Designing a minibinder against toluene monooxygenase

The target was a toluene monooxygenase sequence from the Terrabacteria group, possibly a single domain of the protein. Its binding site was a largely nonpolar stretch of strand surface bordered by loops.

Target sequence: MPTSTSGQKSTASRQRPRGQKEVRMPDPQPVPINAKFDDDFVTQLVVVLNTDTMREVAIKVAQHVVGKRVPKRDADMAVRYQGRVLSADMTVAEAGIAPLQNVYVDWVEKGVTP

Starting binder, 92 residues: GFEIDIEVEKETYDEGSSVYLLEADAKAEIYDEEFKVNIQILEYEGKLYAHGHLKYNNKYYSLGDINVADNFDEIYEEEFELAIELFEELIQ

The starting binder presented a sheet to this site. Its Gln40 and His51 hydrogen-bonded to the backbone of target Leu45 and Thr43, respectively, while its Val19, Leu21 and Leu42 together covered target Val47, Leu45 and Pro32. Binder Tyr44 and Tyr49 met the target loop at Pro99 and Leu100, and binder His53 and Tyr60 met target Val42 and Phe41.

All structures and changes in binding were computed, not measured. Each candidate was made by editing the current lead, the best binder so far, and was compared with it.

1. With aspartate 25 to asparagine, leucine 42 to phenylalanine and histidine 51 to phenylalanine, predicted binding came out weaker than for the starting design. Binder Leu42 had rested on target Pro32 and Leu45, and binder His51 had bonded to the target backbone. The candidate could not be placed reliably, but crowding at binder position 42 or the loss of a polar side chain at 51 may have contributed.

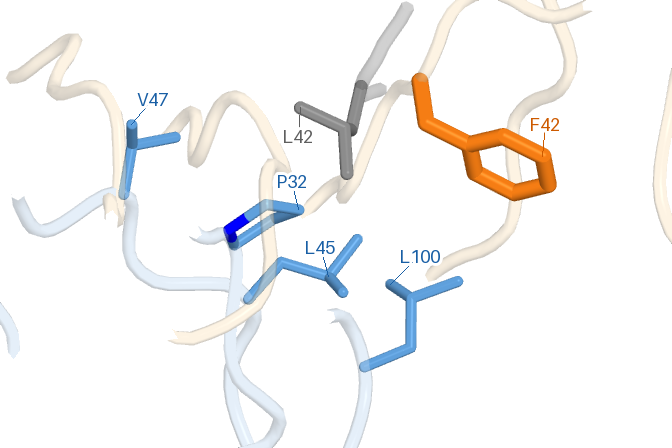
Leucine 42 to phenylalanine is overlaid on the earlier pose, with the old side chain gray, the new one orange, and target Pro32, Leu45, Val47 and Leu100 blue. Each close-up shows one of several predicted models, with close polar atoms joined by dashes; only those that persist from model to model count as bonds in the text.

2. Editing histidine 53 to tyrosine and glutamate 79 to histidine made the binder bind far better in the prediction. In a shifted pose, binder position 53 exchanged its contact with target Val42 for packing against target Phe41 and Arg69 and a hydrogen bond to that arginine. Tyrosine's longer reach and terminal hydroxyl offered a likely explanation, since binder position 79 made no lasting contact, though neither edit was tested alone. Both were carried forward.

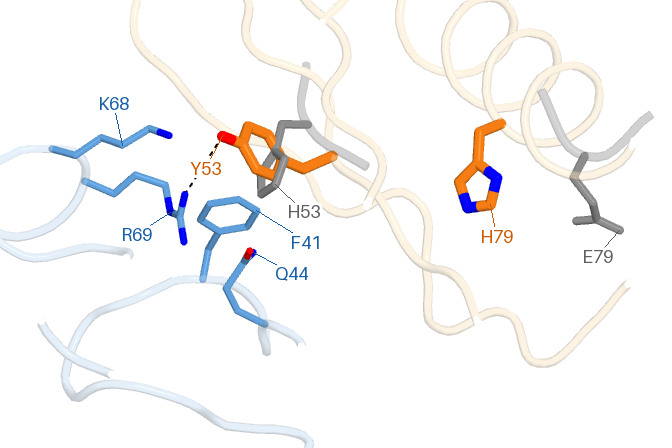
Histidine 53 to tyrosine and glutamate 79 to histidine are shown in the new pose with target Phe41, Gln44, Lys68 and Arg69.

3. The candidate with glutamine 40 to methionine, tyrosine 61 to phenylalanine and phenylalanine 80 to alanine was compared with the current lead, and its predicted binding was judged far worse. No dependable pose emerged. Binder Gln40 had hydrogen-bonded to the backbone of target Leu45, a role poorly suited to methionine. Removing the ring of binder Phe80, in the helix, might also have loosened the fold.

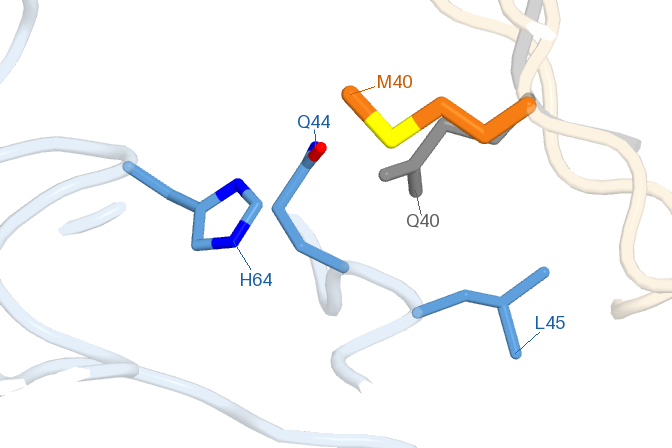
Glutamine 40 to methionine is overlaid on the earlier pose beside target Gln44, Leu45 and His64.

4. As a variant of the current lead, the candidate with valine 8 to histidine, glutamine 40 to lysine and tyrosine 53 to leucine was a far weaker predicted binder. Its placement was uncertain. Leucine could not supply the hydrogen bond from binder Tyr53 to target Arg69, and lysine replaced a backbone-bonding amide with a positive charge. Either could have hurt, as could the edit at binder Val8, outside the interface.

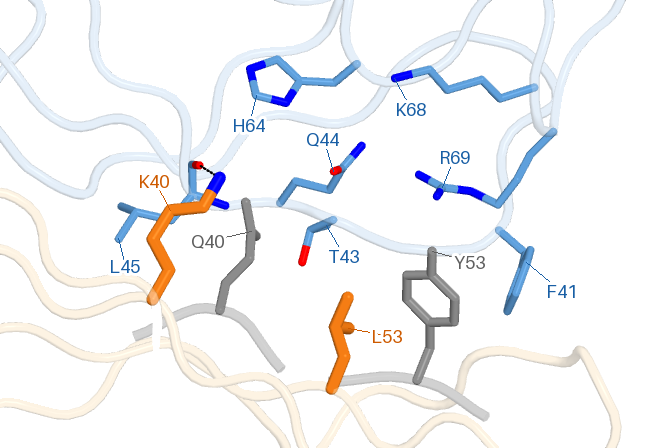
Tyrosine 53 to leucine and glutamine 40 to lysine appear with target Phe41, Gln44, Leu45 and Arg69.

5. With glutamate 15, tyrosine 60 and aspartate 73 each changed to tryptophan, computed binding came out far weaker than for the current lead. Of these binder residues, only Tyr60 had held steady contacts, against target Phe41 and Arg69. The bulky rings may have been hard to accommodate, but without a trustworthy pose the cause stayed open.

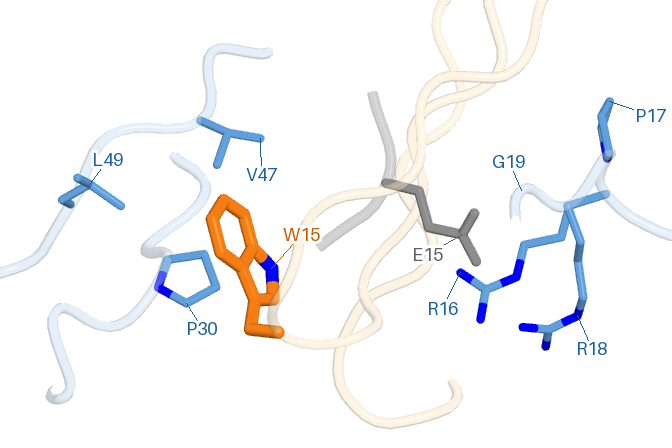
Glutamate 15 to tryptophan is overlaid on the earlier pose near target Pro30, Val47 and Leu49.

6. Editing tyrosine 44 to phenylalanine, asparagine 71 to threonine and aspartate 73 to glutamate made predicted binding far worse. Binder Tyr44 had lain against target Pro32 and Pro99, while the other two positions had no lasting contact. Phenylalanine retained the ring for such packing, so the old contacts did not explain the loss, and the new complex was too uncertain to interpret.

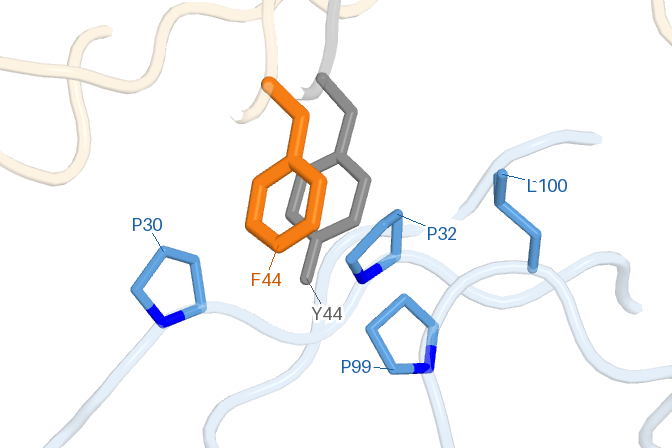
Tyrosine 44 to phenylalanine is shown among target Pro30, Pro32, Pro99 and Leu100.

7. The candidate with serine 18 to tryptophan, leucine 21 to isoleucine and leucine 22 to phenylalanine was assessed against the current lead. Its modelled binding was far worse. Binder Leu21 had covered target Leu45 and Val47, whereas Ile21 held neither. The pose moved and binder Leu42 also left target Leu45, although binder His51 gained a hydrogen bond to target Thr43. Isoleucine branches closer to the backbone and may have fitted this patch poorly, but the two added aromatics confounded the comparison.

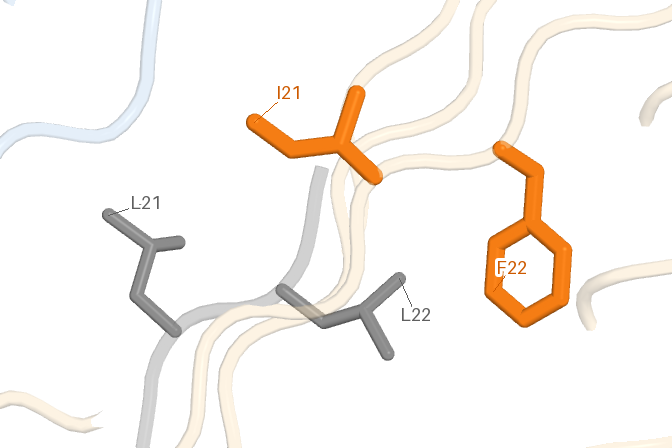
Leucine 21 to isoleucine and leucine 22 to phenylalanine appear in the new pose, with no target residue near enough to draw.

8. As a variant of the current lead, the candidate with glutamate 7 to alanine, tyrosine 44 to tryptophan and phenylalanine 80 to histidine was expected to be a far weaker binder. Binder Trp44 retained target Pro32 and Pro99 and added Pro30. However, the pose shifted: binder Tyr13 reached target Val47, but binder Val19 lost target Pro30, and binder Leu21 lost target Leu45 and Val47. The larger ring may have gained its contact at the expense of central packing.

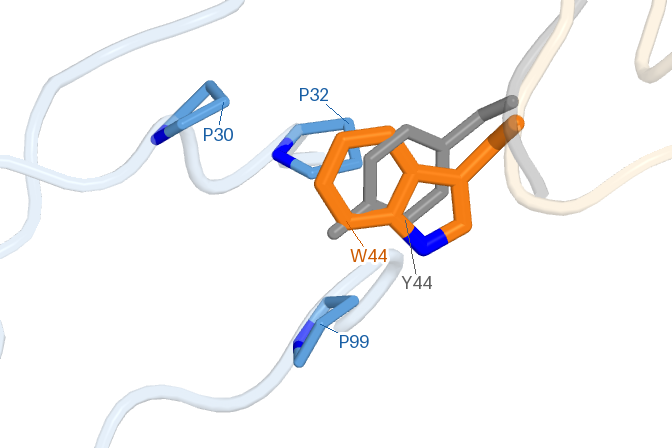
Tyrosine 44 to tryptophan is shown in the new pose with target Pro30, Pro32 and Pro99.

9. With glutamate 11 to aspartate and tyrosine 13 to leucine, predicted binding came out far weaker than for the current lead. Neither binder residue had touched the target consistently, and no reliable pose resulted, so contacts offered no explanation. Both lay in the binder's first strand, which aspartate, a poor strand former, might have destabilized.

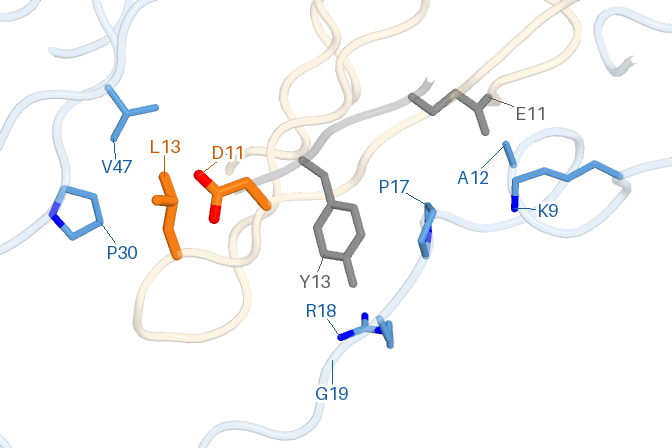
Tyrosine 13 to leucine and glutamate 11 to aspartate are overlaid on the earlier pose near target Pro17, Arg18, Pro30 and Val47.

10. Editing glutamate 29 to lysine, tyrosine 44 to phenylalanine and histidine 51 to glutamine made modelled binding far better. Binder His51 had bonded to the backbone of target Thr43 and Leu45; Gln51 hydrogen-bonded to target Asn34 and Thr43 while still lying against Leu45. In the adjusted pose, binder Glu23 formed a salt bridge with target Lys68. Binder Phe44 preserved the proline contacts, and binder Lys29 stayed outside the interface. A flexible amide able to donate and accept hydrogen bonds plausibly suited this spot, though its contribution was not isolated. All three edits were kept.

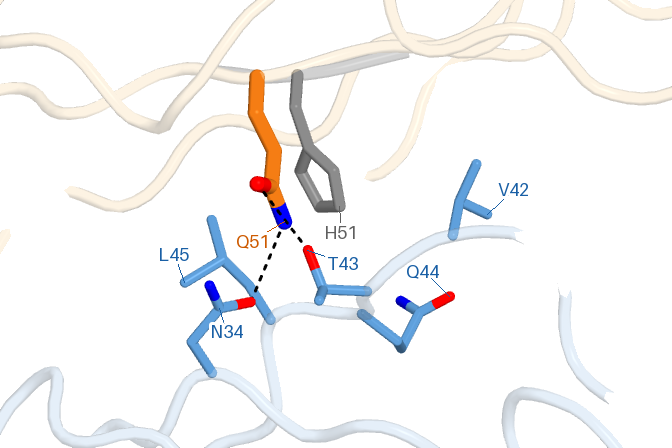
Histidine 51 to glutamine is shown with target Asn34, Thr43, Gln44 and Leu45.

11. The candidate with aspartate 14 to glutamate, isoleucine 30 to leucine and glutamine 92 to asparagine was weighed against the current lead, and its predicted binding was judged better. Binder Asp14 had only grazed target His64, whereas Glu14, longer by one methylene, hydrogen-bonded to it. That reach may have explained the gain, as the other edited positions made no steady contact. This candidate became the current lead.

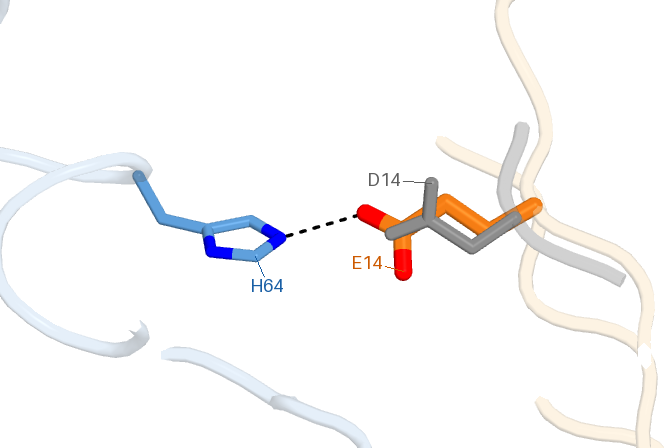
Aspartate 14 to glutamate is shown beside target His64.

12. As a variant of the current lead, the candidate with tyrosine 49 to phenylalanine and tyrosine 60 to glutamate was a far weaker binder in the prediction. Binder Phe49 still met target Leu100, and binder Glu60 added a salt bridge to target Arg69. Yet the binder moved, separating its Glu14, Leu21 and Gln51 from target His64, Val47 and Asn34, respectively. The charge pair and new packing by binder Tyr13 apparently did not repay those losses.

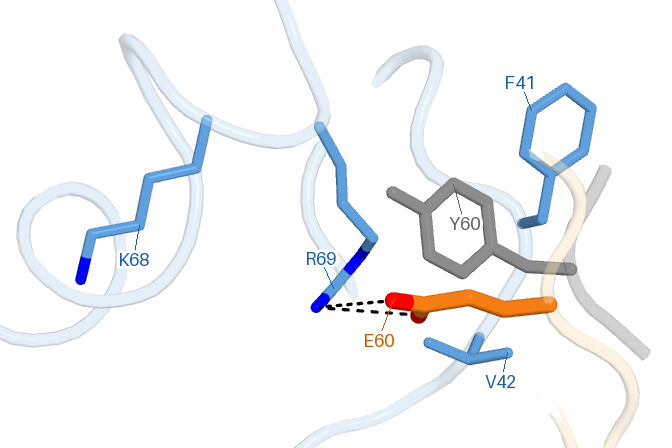
Tyrosine 60 to glutamate appears with target Phe41, Val42, Lys68 and Arg69.

13. With glycine 16 to glutamine and glutamate 23 to aspartate, computed binding came out weaker than for the current lead. Binder Gln16 gained packing against target Pro30 and Leu49 in an altered pose. Binder Asp23, however, lost the salt bridge to target Lys68 and merely brushed target Gln44, while binder Ile66 left target Leu45. Aspartate was probably too short to reach the lysine.

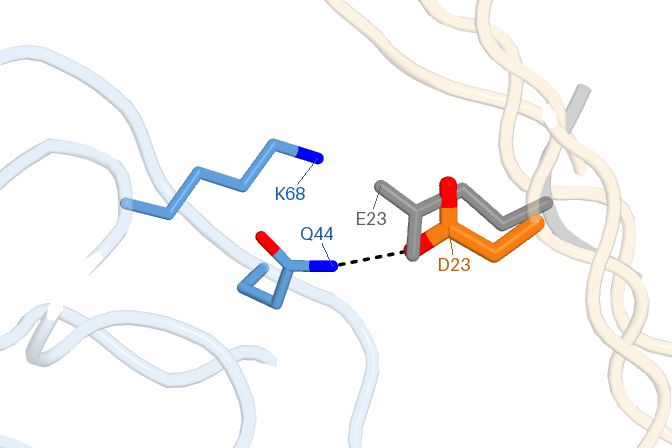
Glutamate 23 to aspartate is shown with target Gln44 and Lys68.

14. Editing serine 17 to asparagine, lysine 36 to leucine and tyrosine 60 to histidine made predicted binding worse. Binder His60 leaned on target Phe41 instead of Arg69, while contacts at the other edited positions were unchanged. Binder Gln51 gained packing against target Thr43, but binder Glu14 and Ile66 lost target His64 and Leu45, respectively. The smaller ring may have encouraged this repositioning.

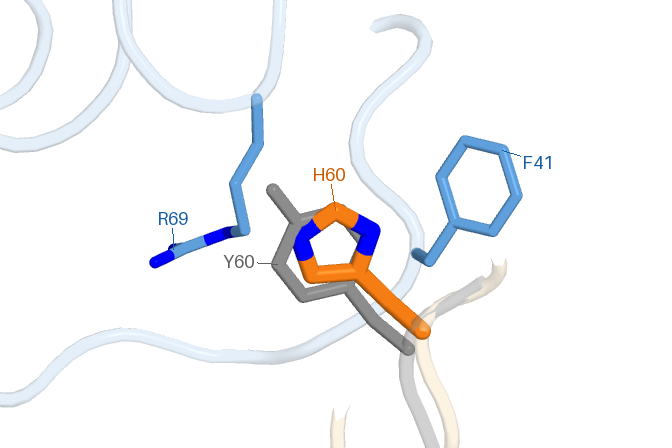
Tyrosine 60 to histidine is shown in the new pose beside target Phe41 and Arg69.

15. The candidate with tyrosine 53 to asparagine, tyrosine 60 to alanine and alanine 69 to glycine was set against the current lead. Its computed binding was far worse. Both binder tyrosines had rested against target Arg69; their replacements met target Phe41 instead, and binder Asn53 bonded to the backbone of target Thr43. Despite new contacts, including a salt bridge from binder Glu23 to target Arg69, binder Val19 and Leu21 lost some packing. The rings had probably helped hold the sheet in position.

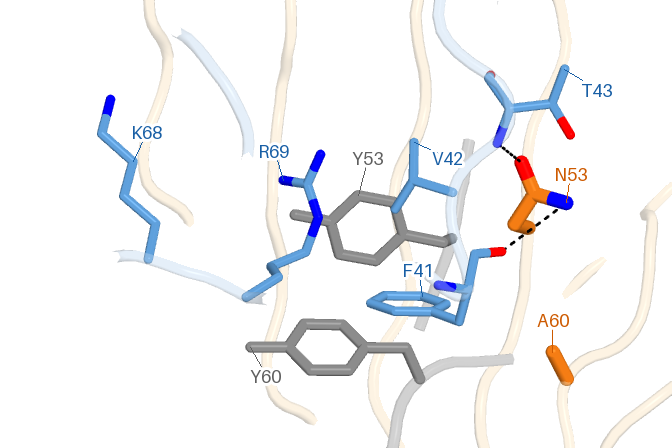
Tyrosine 53 to asparagine and tyrosine 60 to alanine appear with target Phe41, Val42, Thr43 and Arg69.

16. As a variant of the current lead, the candidate with leucine 21 to methionine, glutamine 40 to glutamate and tyrosine 60 to lysine was a far weaker predicted binder. No convincing pose was found. Charged glutamate could not donate a hydrogen bond as binder Gln40 may have done to target Leu45, and binder Lys60 risked repulsion from target Arg69. Methionine also reshaped a central nonpolar contact, leaving several possible causes.

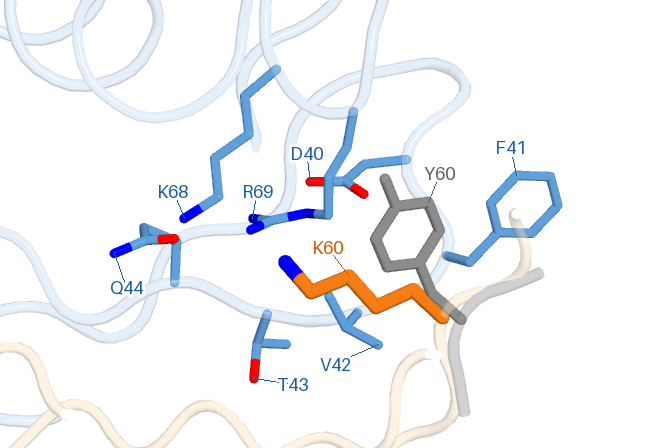
Tyrosine 60 to lysine is overlaid on the earlier pose near target Phe41, Lys68 and Arg69.

17. With lysine 29 to glutamate, isoleucine 41 to valine and tyrosine 60 to tryptophan, modelled binding came out weaker than for the current lead. Binder Trp60 spread over target Phe41, Val42 and Arg69, while the other edited residues stayed off the interface. The binder's first strand found new contacts, but its Glu14, Val19 and Leu21 lost target His64, Pro30 and Leu45, respectively. Broader local packing again seemed to carry a cost elsewhere.

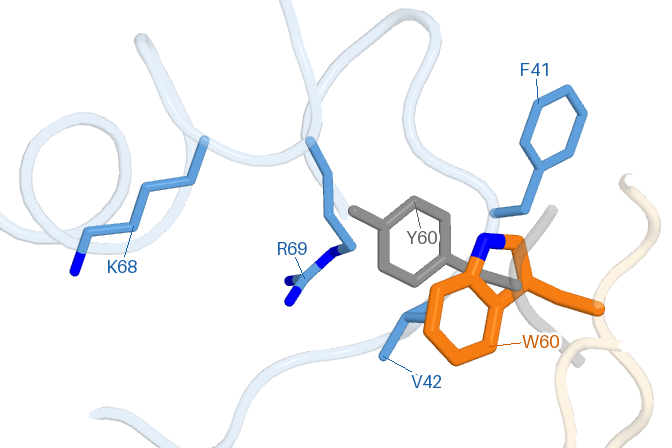
Tyrosine 60 to tryptophan is shown with target Phe41, Val42, Lys68 and Arg69.

The best design overall was candidate 11, which also carried the edits of candidates 2 and 10. Its predicted binding was far better than that of the starting design, and its interface was modelled with confidence.

Final binder: GFEIDIEVEKETYEEGSSVYLLEADAKAKLYDEEFKVNIQILEFEGKLYAQGYLKYNNKYYSLGDINVADNFDEIYEEHFELAIELFEELIN

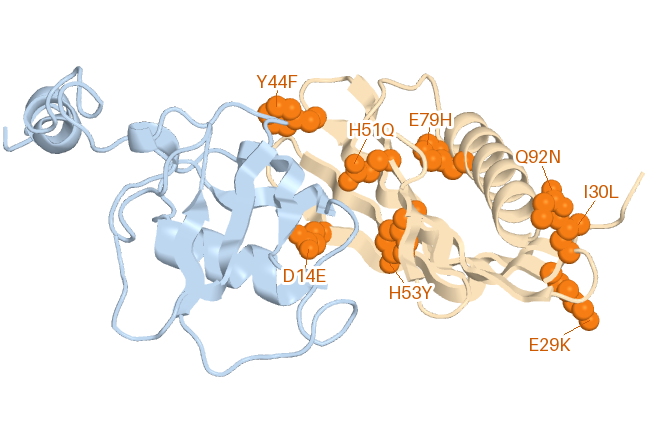
The final complex is shown with the target pale blue, the binder pale orange and the side chains that differ from the start as orange spheres.

The predictions favored a sheet with a closely fitted nonpolar center. Binder Val19, Leu21 and Ile66 together covered target Pro30, Val47 and Leu45, while binder Leu42, Phe44 and Tyr49 covered target Pro32, Pro99 and Leu100. Neutral amides were favored at binder positions 40 and 51, where glutamines bonded to the target backbone and Gln51 also reached target Asn34. Around this center, the predictions favored tyrosines at binder positions 53 and 60 against target Arg69, and glutamates at 14 and 23, long enough to reach target His64 and Lys68.

The predictions disfavored candidates that replaced binder Leu21, Gln40, Tyr53 or Tyr60, shortened Glu23, or introduced larger side chains at binder positions 42 and 44. Because edits always came in groups, these preferences remained inferences. The recurring caution was to avoid adding a local contact at the price of shifting the binder off its established packing and hydrogen bonds.